# A nanobody against a DUF503 domain-containing protein

The target is a DUF503 domain-containing protein from Calditrichota: MIVGILELELYLSGSDSLKYKRMILRSLRDRLRKKLNVSVAETALQEKWQRARLGIAVVSNRRAHADEVLQKAFALVDSVNEAEIIDHGFEYK

The starting nanobody, numbered sequentially along its chain like the target, is: DVQLQASGGGSVQAGGSLRLSCVASQNISTLYTLGWYRQVPGSQRERVALIYEEDLIYAGSVEGRFTISRDNAKNSIYLQMNNLKPEDSAVYYCRALLGRIYWGQGTQVTVSS

Here is the predicted structure of the unmutated complex.
Amino acid sequence: MIVGILELELYLSGSDSLKYKRMILRSLRDRLRKKLNVSVAETALQEKWQRARLGIAVVSNRRAHADEVLQKAFALVDSVNEAEIIDHGFEYK
Amino acid sequence: DVQLQASGGGSVQAGGSLRLSCVASQNISTLYTLGWYRQVPGSQRERVALIYEEDLIYAGSVEGRFTISRDNAKNSIYLQMNNLKPEDSAVYYCRALLGRIYWGQGTQVTVSS
């Protein structure tokens, strides 16, 4: 069993409230879950209105499949105009 | 590793056009995203245009003036920049995503009024 983990730190330059940030993050989380069937949670920086840290995880029996899913997750987040990726990390267990 | 070579920068008067090119060391059809970013000294690098799957994504400040495209046979992406403004002056970088983010070397674009 392989657990793939992608951690992302996001900068939300247009965010002026926690409500706006949470709306953007909820939309992004829903897209990730629907398109890629991954687990998604905000893991840190919950009090910051222009910053967020997301954890994305997938379970697979093959590392190559887990990696492919996480690469697609990274690309999906990278495509969102409202957020910019400023740090990232991949981990496999 | 993916290597990216950007070119096509130069000086032009406002209202003019330039076409940037970026050649990748790998088949670009295997890359997850491809795009152009720009940076003015003292500012953060900003996204200008991005190819994601079938979608072309543009910064609002360049929409309608810039067109991103690709040629898979030449392993190249392009940025056609029309109706250039002094505000478009920056170092332009191509970027690709495959497992990590890869940056090309910058090419300077200077737009004089």

Every structure and outcome here comes from computer prediction, and none has been confirmed by experiment.

## CDR2 and the tip of CDR3

What happens when Y52I replaces an aromatic residue in the nanobody's CDR2? Computed binding goes down. Tyr52 hydrogen-bonds to the target's Lys35 and lies against Ala75, Leu76 and Ser79 on another helix. Isoleucine has neither the hydroxyl nor the broad ring, which may explain the loss, but this candidate cannot be placed reliably on the target. The starting sequence remains the working design.

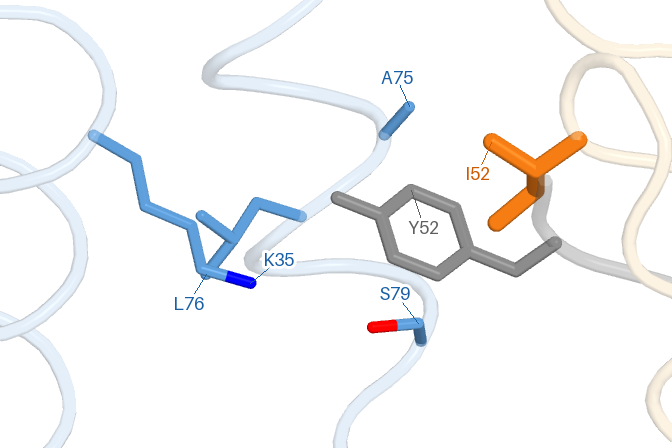
Y52I beside target Lys35, Ala75, Leu76 and Ser79, with the old side chain gray, the new one orange and target residues blue. The close-ups each come from a single predicted structure, whose polar contacts are dashed; some don't hold up in repeat predictions, and the text doesn't count them.

Does a positive charge in CDR3, from L98R, make a difference? It is expected to help, and this candidate becomes the working design. Leucine and arginine both merely graze the target's Gln71, while the nanobody's neighboring Leu97 gains contact with target Asp78. Arg98 forms no salt bridge, so its own contacts leave the gain unexplained.

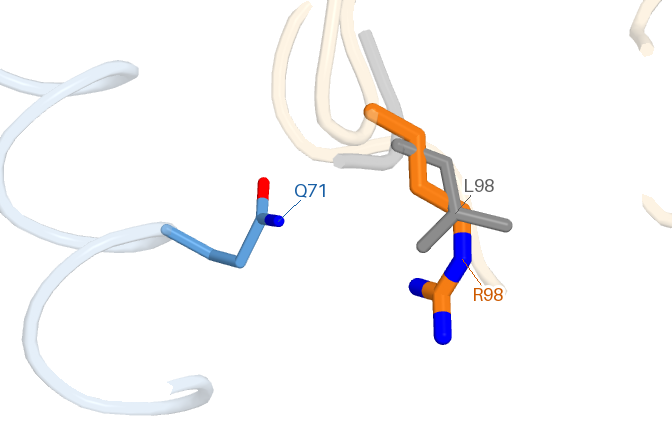
L98R near target Gln71.

How does Y52I fare with Arg98 in place? Computed binding goes down sharply, and Tyr52 stays. Once more the tyrosine's links to target Lys35, Ala75, Leu76 and Ser79 are given up, and no trustworthy arrangement emerges. Poor results in both backgrounds suggest that a branched hydrocarbon cannot stand in for a ring that covers one helix while bonding to another.

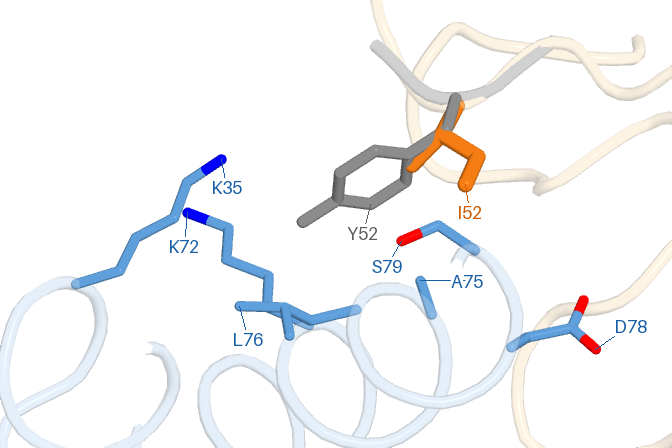
Y52I laid onto the earlier design's pose, with target Lys35, Lys72, Ala75, Leu76, Asp78 and Ser79.

## CDR3 along the target helix

What does a larger side chain do in CDR3, with L97Y? Computed binding stays about level, so leucine is retained. Leu97 rests against the target's Phe74 and Asp78. Tyrosine keeps Phe74 but trades Asp78 for Gln71, which it both touches and hydrogen-bonds to, and the backbone of the nanobody's Tyr58 gains a bond to target Asn81. The gains and losses appear to cancel.

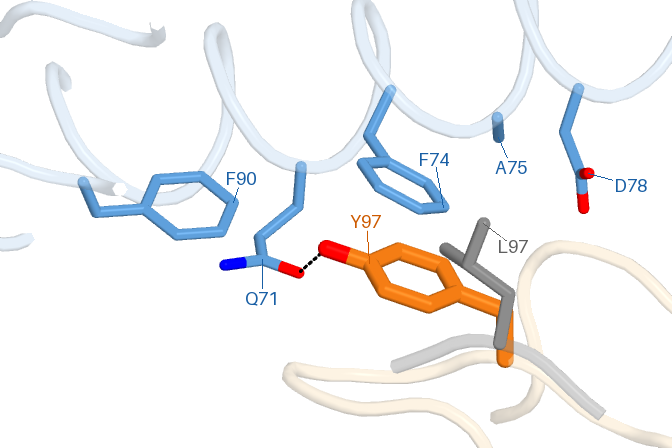
L97Y among target Gln71, Phe74, Ala75, Asp78 and Phe90.

And if G99W puts the largest side chain where CDR3 had none? Computed binding goes up substantially, and Trp99 joins the working design. Gly99 offered only a backbone hydrogen bond to the target's Gln71. Tryptophan keeps it, adds a backbone bond to His88, and spreads against Asp67 and Gln71 on the helix and Phe90 on a strand. Covering this unused surface probably outweighs the contact lost between the nanobody's Ile57 and target Ser79.

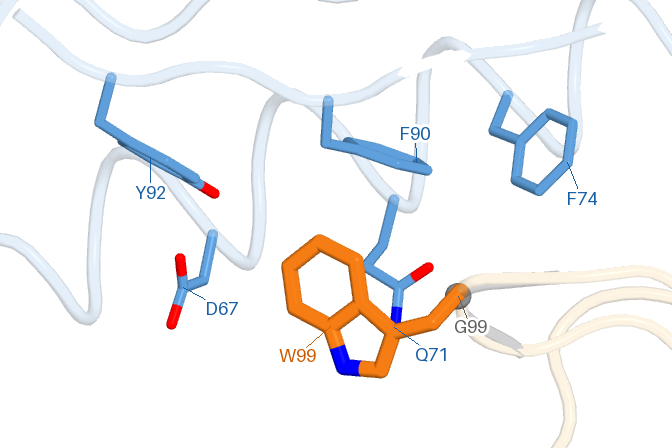
G99W with target Asp67, Gln71, Phe74, Phe90 and Tyr92.

With that tryptophan nearby, what comes of L97F? It is expected to hurt badly and is dropped. Leu97 touches target Phe74, Ala75 and Asp78, whereas phenylalanine keeps Phe74 and turns toward Gln71 and Phe90, which Trp99 already covers.

The nanobody's Leu50, Ile57 and Ile101 gain contacts, but its Trp99 loses the bond to target His88, Tyr32 leaves Ala75, and Arg47 loses a bond to the Ser79 backbone. The ring may be competing with Trp99. Tyrosine was tolerated here before Trp99 arrived, so its hydroxyl and the changed surroundings are both possible reasons for the difference.

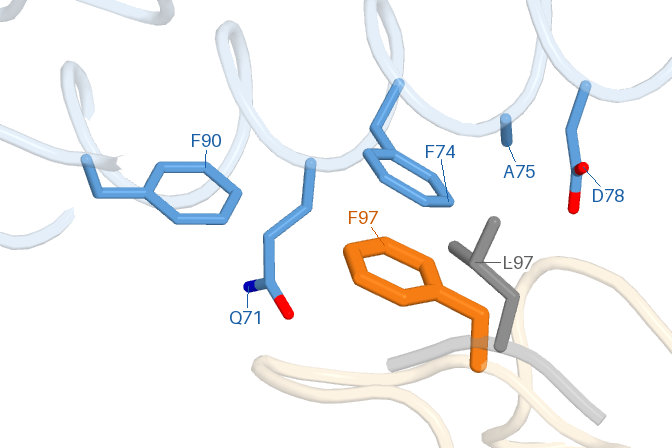
L97F among target Gln71, Phe74, Ala75, Asp78 and Phe90.

Would R98Y, exchanging charge for a ring, change anything? It is expected to make little difference, and Arg98 stays. Tyrosine only skims the target's Gln71, as arginine does, and the nanobody's Leu97 slips off target Ala75. Since a neutral residue serves about as well, the earlier gain at this position seems not to require positive charge.

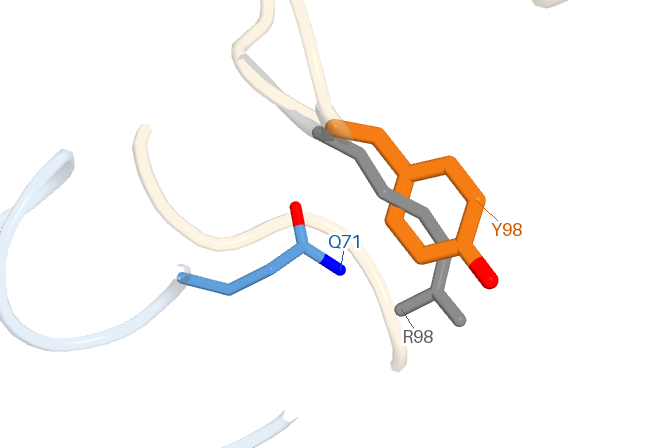
R98Y near target Gln71.

## CDR1 over Gln71 and Lys72

Can a small polar residue, through Y32N, do the work of a CDR1 tyrosine? Computed binding goes down, and the substitution is set aside. Tyr32 lies across the target's Gln71, Lys72 and Ala75. Asparagine replaces that coverage with a hydrogen bond to Gln71, while the nanobody's Trp99 loses its backbone bond to the same residue. Broad contact along this helix seems worth more than the new polar link.

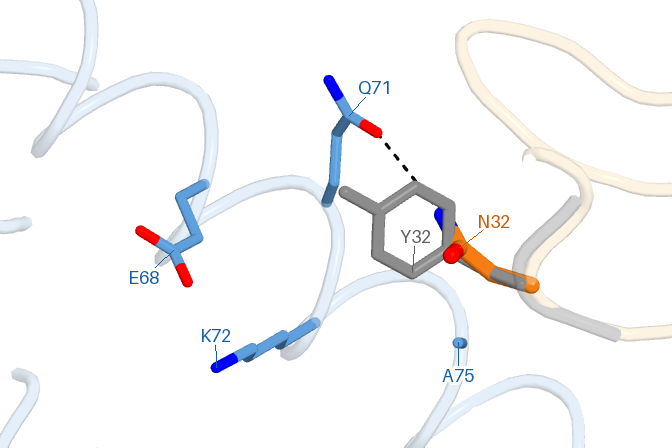
Y32N beside target Glu68, Gln71, Lys72 and Ala75.

What about Y32F, which removes only the hydroxyl? This is also expected to hurt, so Tyr32 remains. Phenylalanine still meets target Gln71 and Ala75 but no longer Lys72. The tyrosine shows no hydrogen bond to the target, so the cost may lie in that lost contact, which asparagine also lacked.

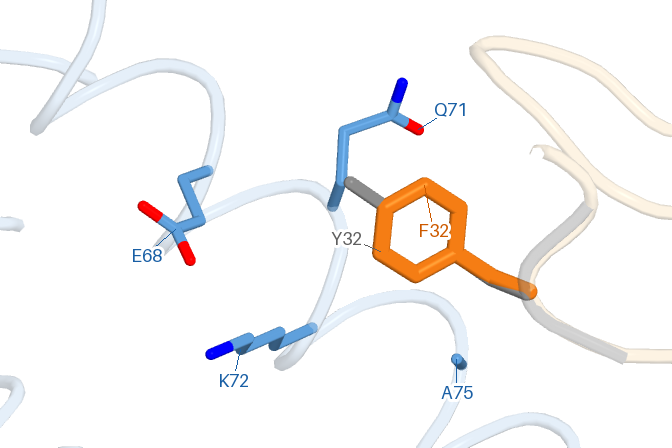
Y32F beside target Glu68, Gln71, Lys72 and Ala75.

## Around Asp78 and Ser79

How does the target receive an acid in CDR2, from L50D? Computed binding goes down steeply, and leucine is kept. Leu50 sits against the target's Ser79, but aspartate gives up that contact and brings negative charge close to target Asp78. The nanobody's Tyr32 and Thr33 both leave Ala75, and Thr33 loses its hydrogen bond to Asp78, although Arg47 gains contact with Ser79. Repulsion between the acids is the likely cause.

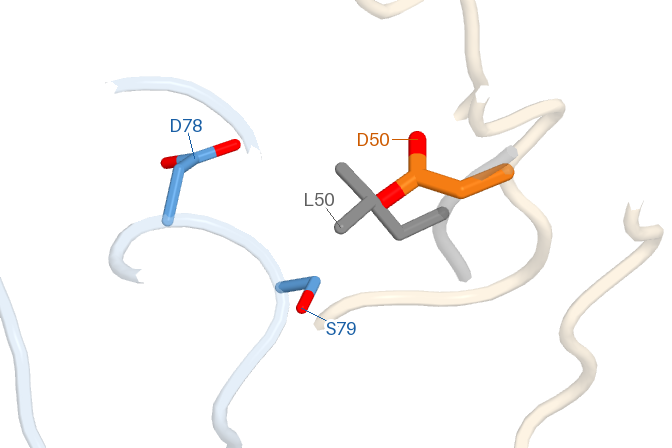
L50D next to target Asp78 and Ser79.

Then what of the opposite charge near Asp78, supplied by L97R in CDR3? It is expected to hurt severely and is not carried forward. Leu97 fits against target Phe74, Ala75 and Asp78, a largely nonpolar patch with an acid at its edge. A long, charged side chain may suit that patch poorly, though the modelled complex is too uncertain to show where arginine goes.

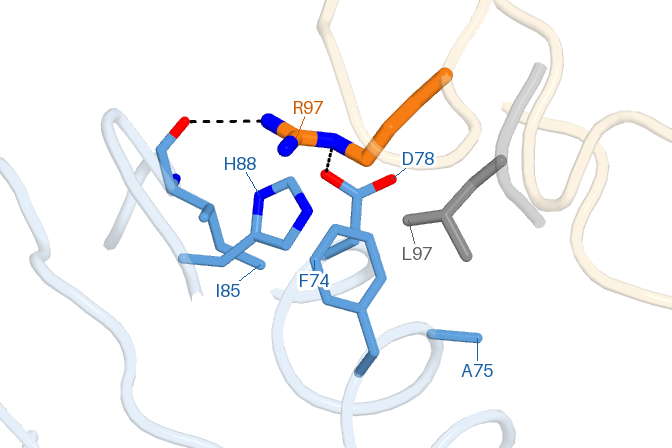
L97R with target Phe74, Ala75, Asp78, Ile85 and His88.

Back in CDR2, what follows from L50F, which adds bulk without charge? Computed binding goes down, though less than with aspartate, and Leu50 stays. Phenylalanine contacts the target's Ser79 just as leucine does. The nanobody's framework residue Arg47 gains a salt bridge with Asp78 but loses its bond to the Ser79 backbone. The ring reaches nothing new, and these contacts do not clearly account for the decline.

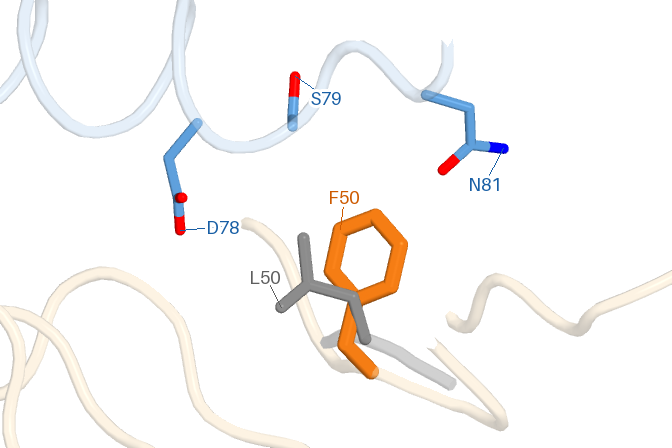
L50F next to target Asp78, Ser79 and Asn81.

What does I101Y do at the far end of CDR3? Computed binding goes up, and the working design takes on Tyr101. Isoleucine only brushed the target's Phe74, Ile85 and His88. Tyrosine lies against Asp78 and hydrogen-bonds to it, plausibly because its hydroxyl makes a good donor to a carboxylate.

Other nanobody residues adjust too. Arg47 trades its bond to the target's Ser79 backbone for a salt bridge with Asp78, Ile57 regains Ser79, the Tyr58 backbone bonds to Asn81, and Tyr32 leaves Ala75.

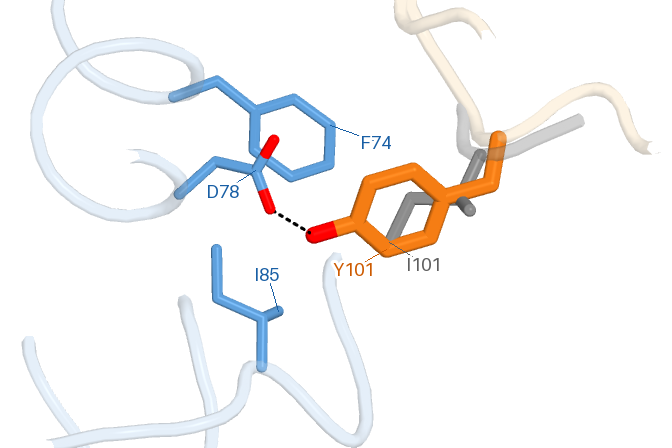
I101Y with target Phe74, Asp78 and Ile85.

With Arg47 and Tyr101 both engaging Asp78, what is the effect of R95S at the start of CDR3? A large drop in computed binding rules it out. The nanobody's Arg95 makes its own salt bridge with target Asp78, and serine has neither the charge nor the reach to replace it. The candidate has no dependable predicted placement, so the lost bridge is a likely explanation only.

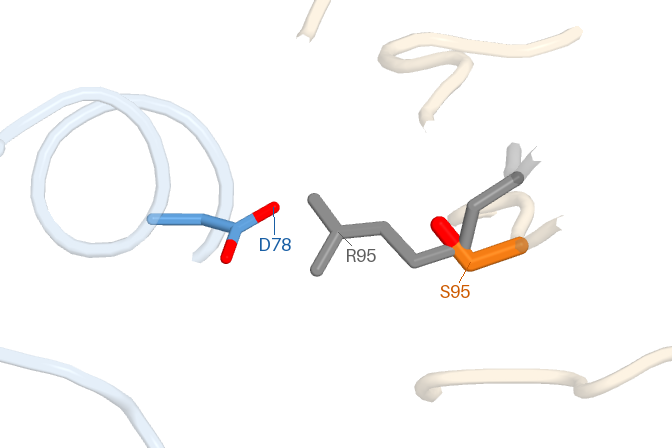
R95S near target Asp78.

## Tyr32 and Arg95 in the presence of Tyr101

How does Y32F behave in this working design? Computed binding is essentially unchanged, and tyrosine is retained. Both rings now contact the target's Gln71 and Lys72, whereas phenylalanine previously lost Lys72. This fits the idea that coverage of the helix matters more than the hydroxyl itself, and it shows that a substitution's effect can depend on the rest of the design.

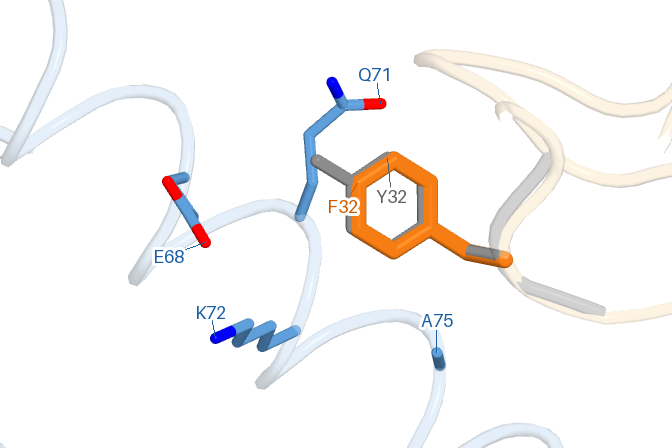
Y32F with target Glu68, Gln71, Lys72 and Ala75.

Can histidine take over from arginine in CDR3, as R95H? The change is expected to hurt greatly, so Arg95 stays. Histidine is shorter and mostly uncharged at neutral pH, and the salt bridge to target Asp78 dwindles to a faint contact. The nanobody's Thr33 also loses its close fit against Asp78, Tyr52 its bond to Lys35, and Tyr58 its backbone bond to Asn81. Together with serine, this suggests that the position needs a long, positive side chain.

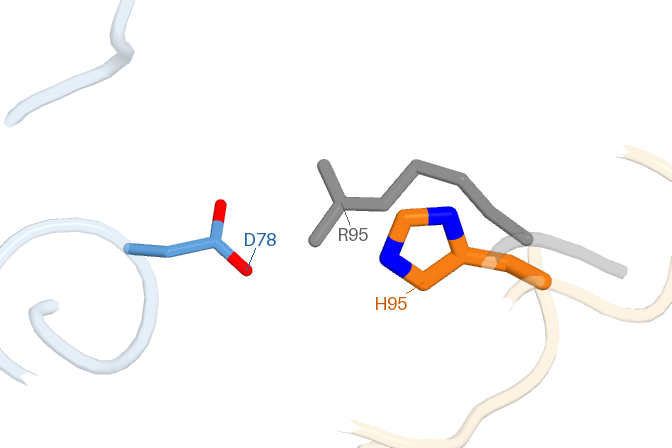
R95H near target Asp78.

## The whole interface

The best design overall carries L98R+G99W+I101Y. Its computed binding is far above that of the starting nanobody, and its interface is predicted with confidence.

Its sequence is: DVQLQASGGGSVQAGGSLRLSCVASQNISTLYTLGWYRQVPGSQRERVALIYEEDLIYAGSVEGRFTISRDNAKNSIYLQMNNLKPEDSAVYYCRALRWRYYWGQGTQVTVSS

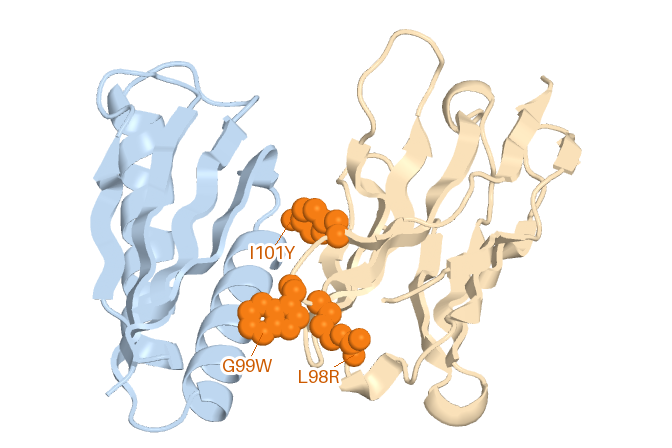
The final complex, with the target pale blue, the nanobody pale orange and the side chains that differ from the start as orange spheres.

So what does this target want from a binder? The predictions favor positive charges and hydrogen-bond donors around target Asp78, supplied by the nanobody's Arg95, Arg47, Thr33 and Tyr101. They favor broad aromatic side chains along the helix: Trp99 reaching from target Asp67 and Gln71 to Phe90, a ring at position 32 that covers Gln71 and Lys72, and Tyr52 over Ala75, Leu76 and Ser79. The nanobody's Tyr52 and Glu53 also engage target Lys35, though Glu53, like Arg47 and Thr33, was never varied.

Moderate nonpolar side chains suit the spaces between, with the nanobody's Leu97 against target Phe74 and Ala75 and its Leu50 against Ser79. Position 98 accepts arginine or tyrosine about equally. The predictions argue against an acid or a bulky ring at 50, arginine at 97, phenylalanine at 97 alongside Trp99, and short replacements for Tyr32, Tyr52 or Arg95.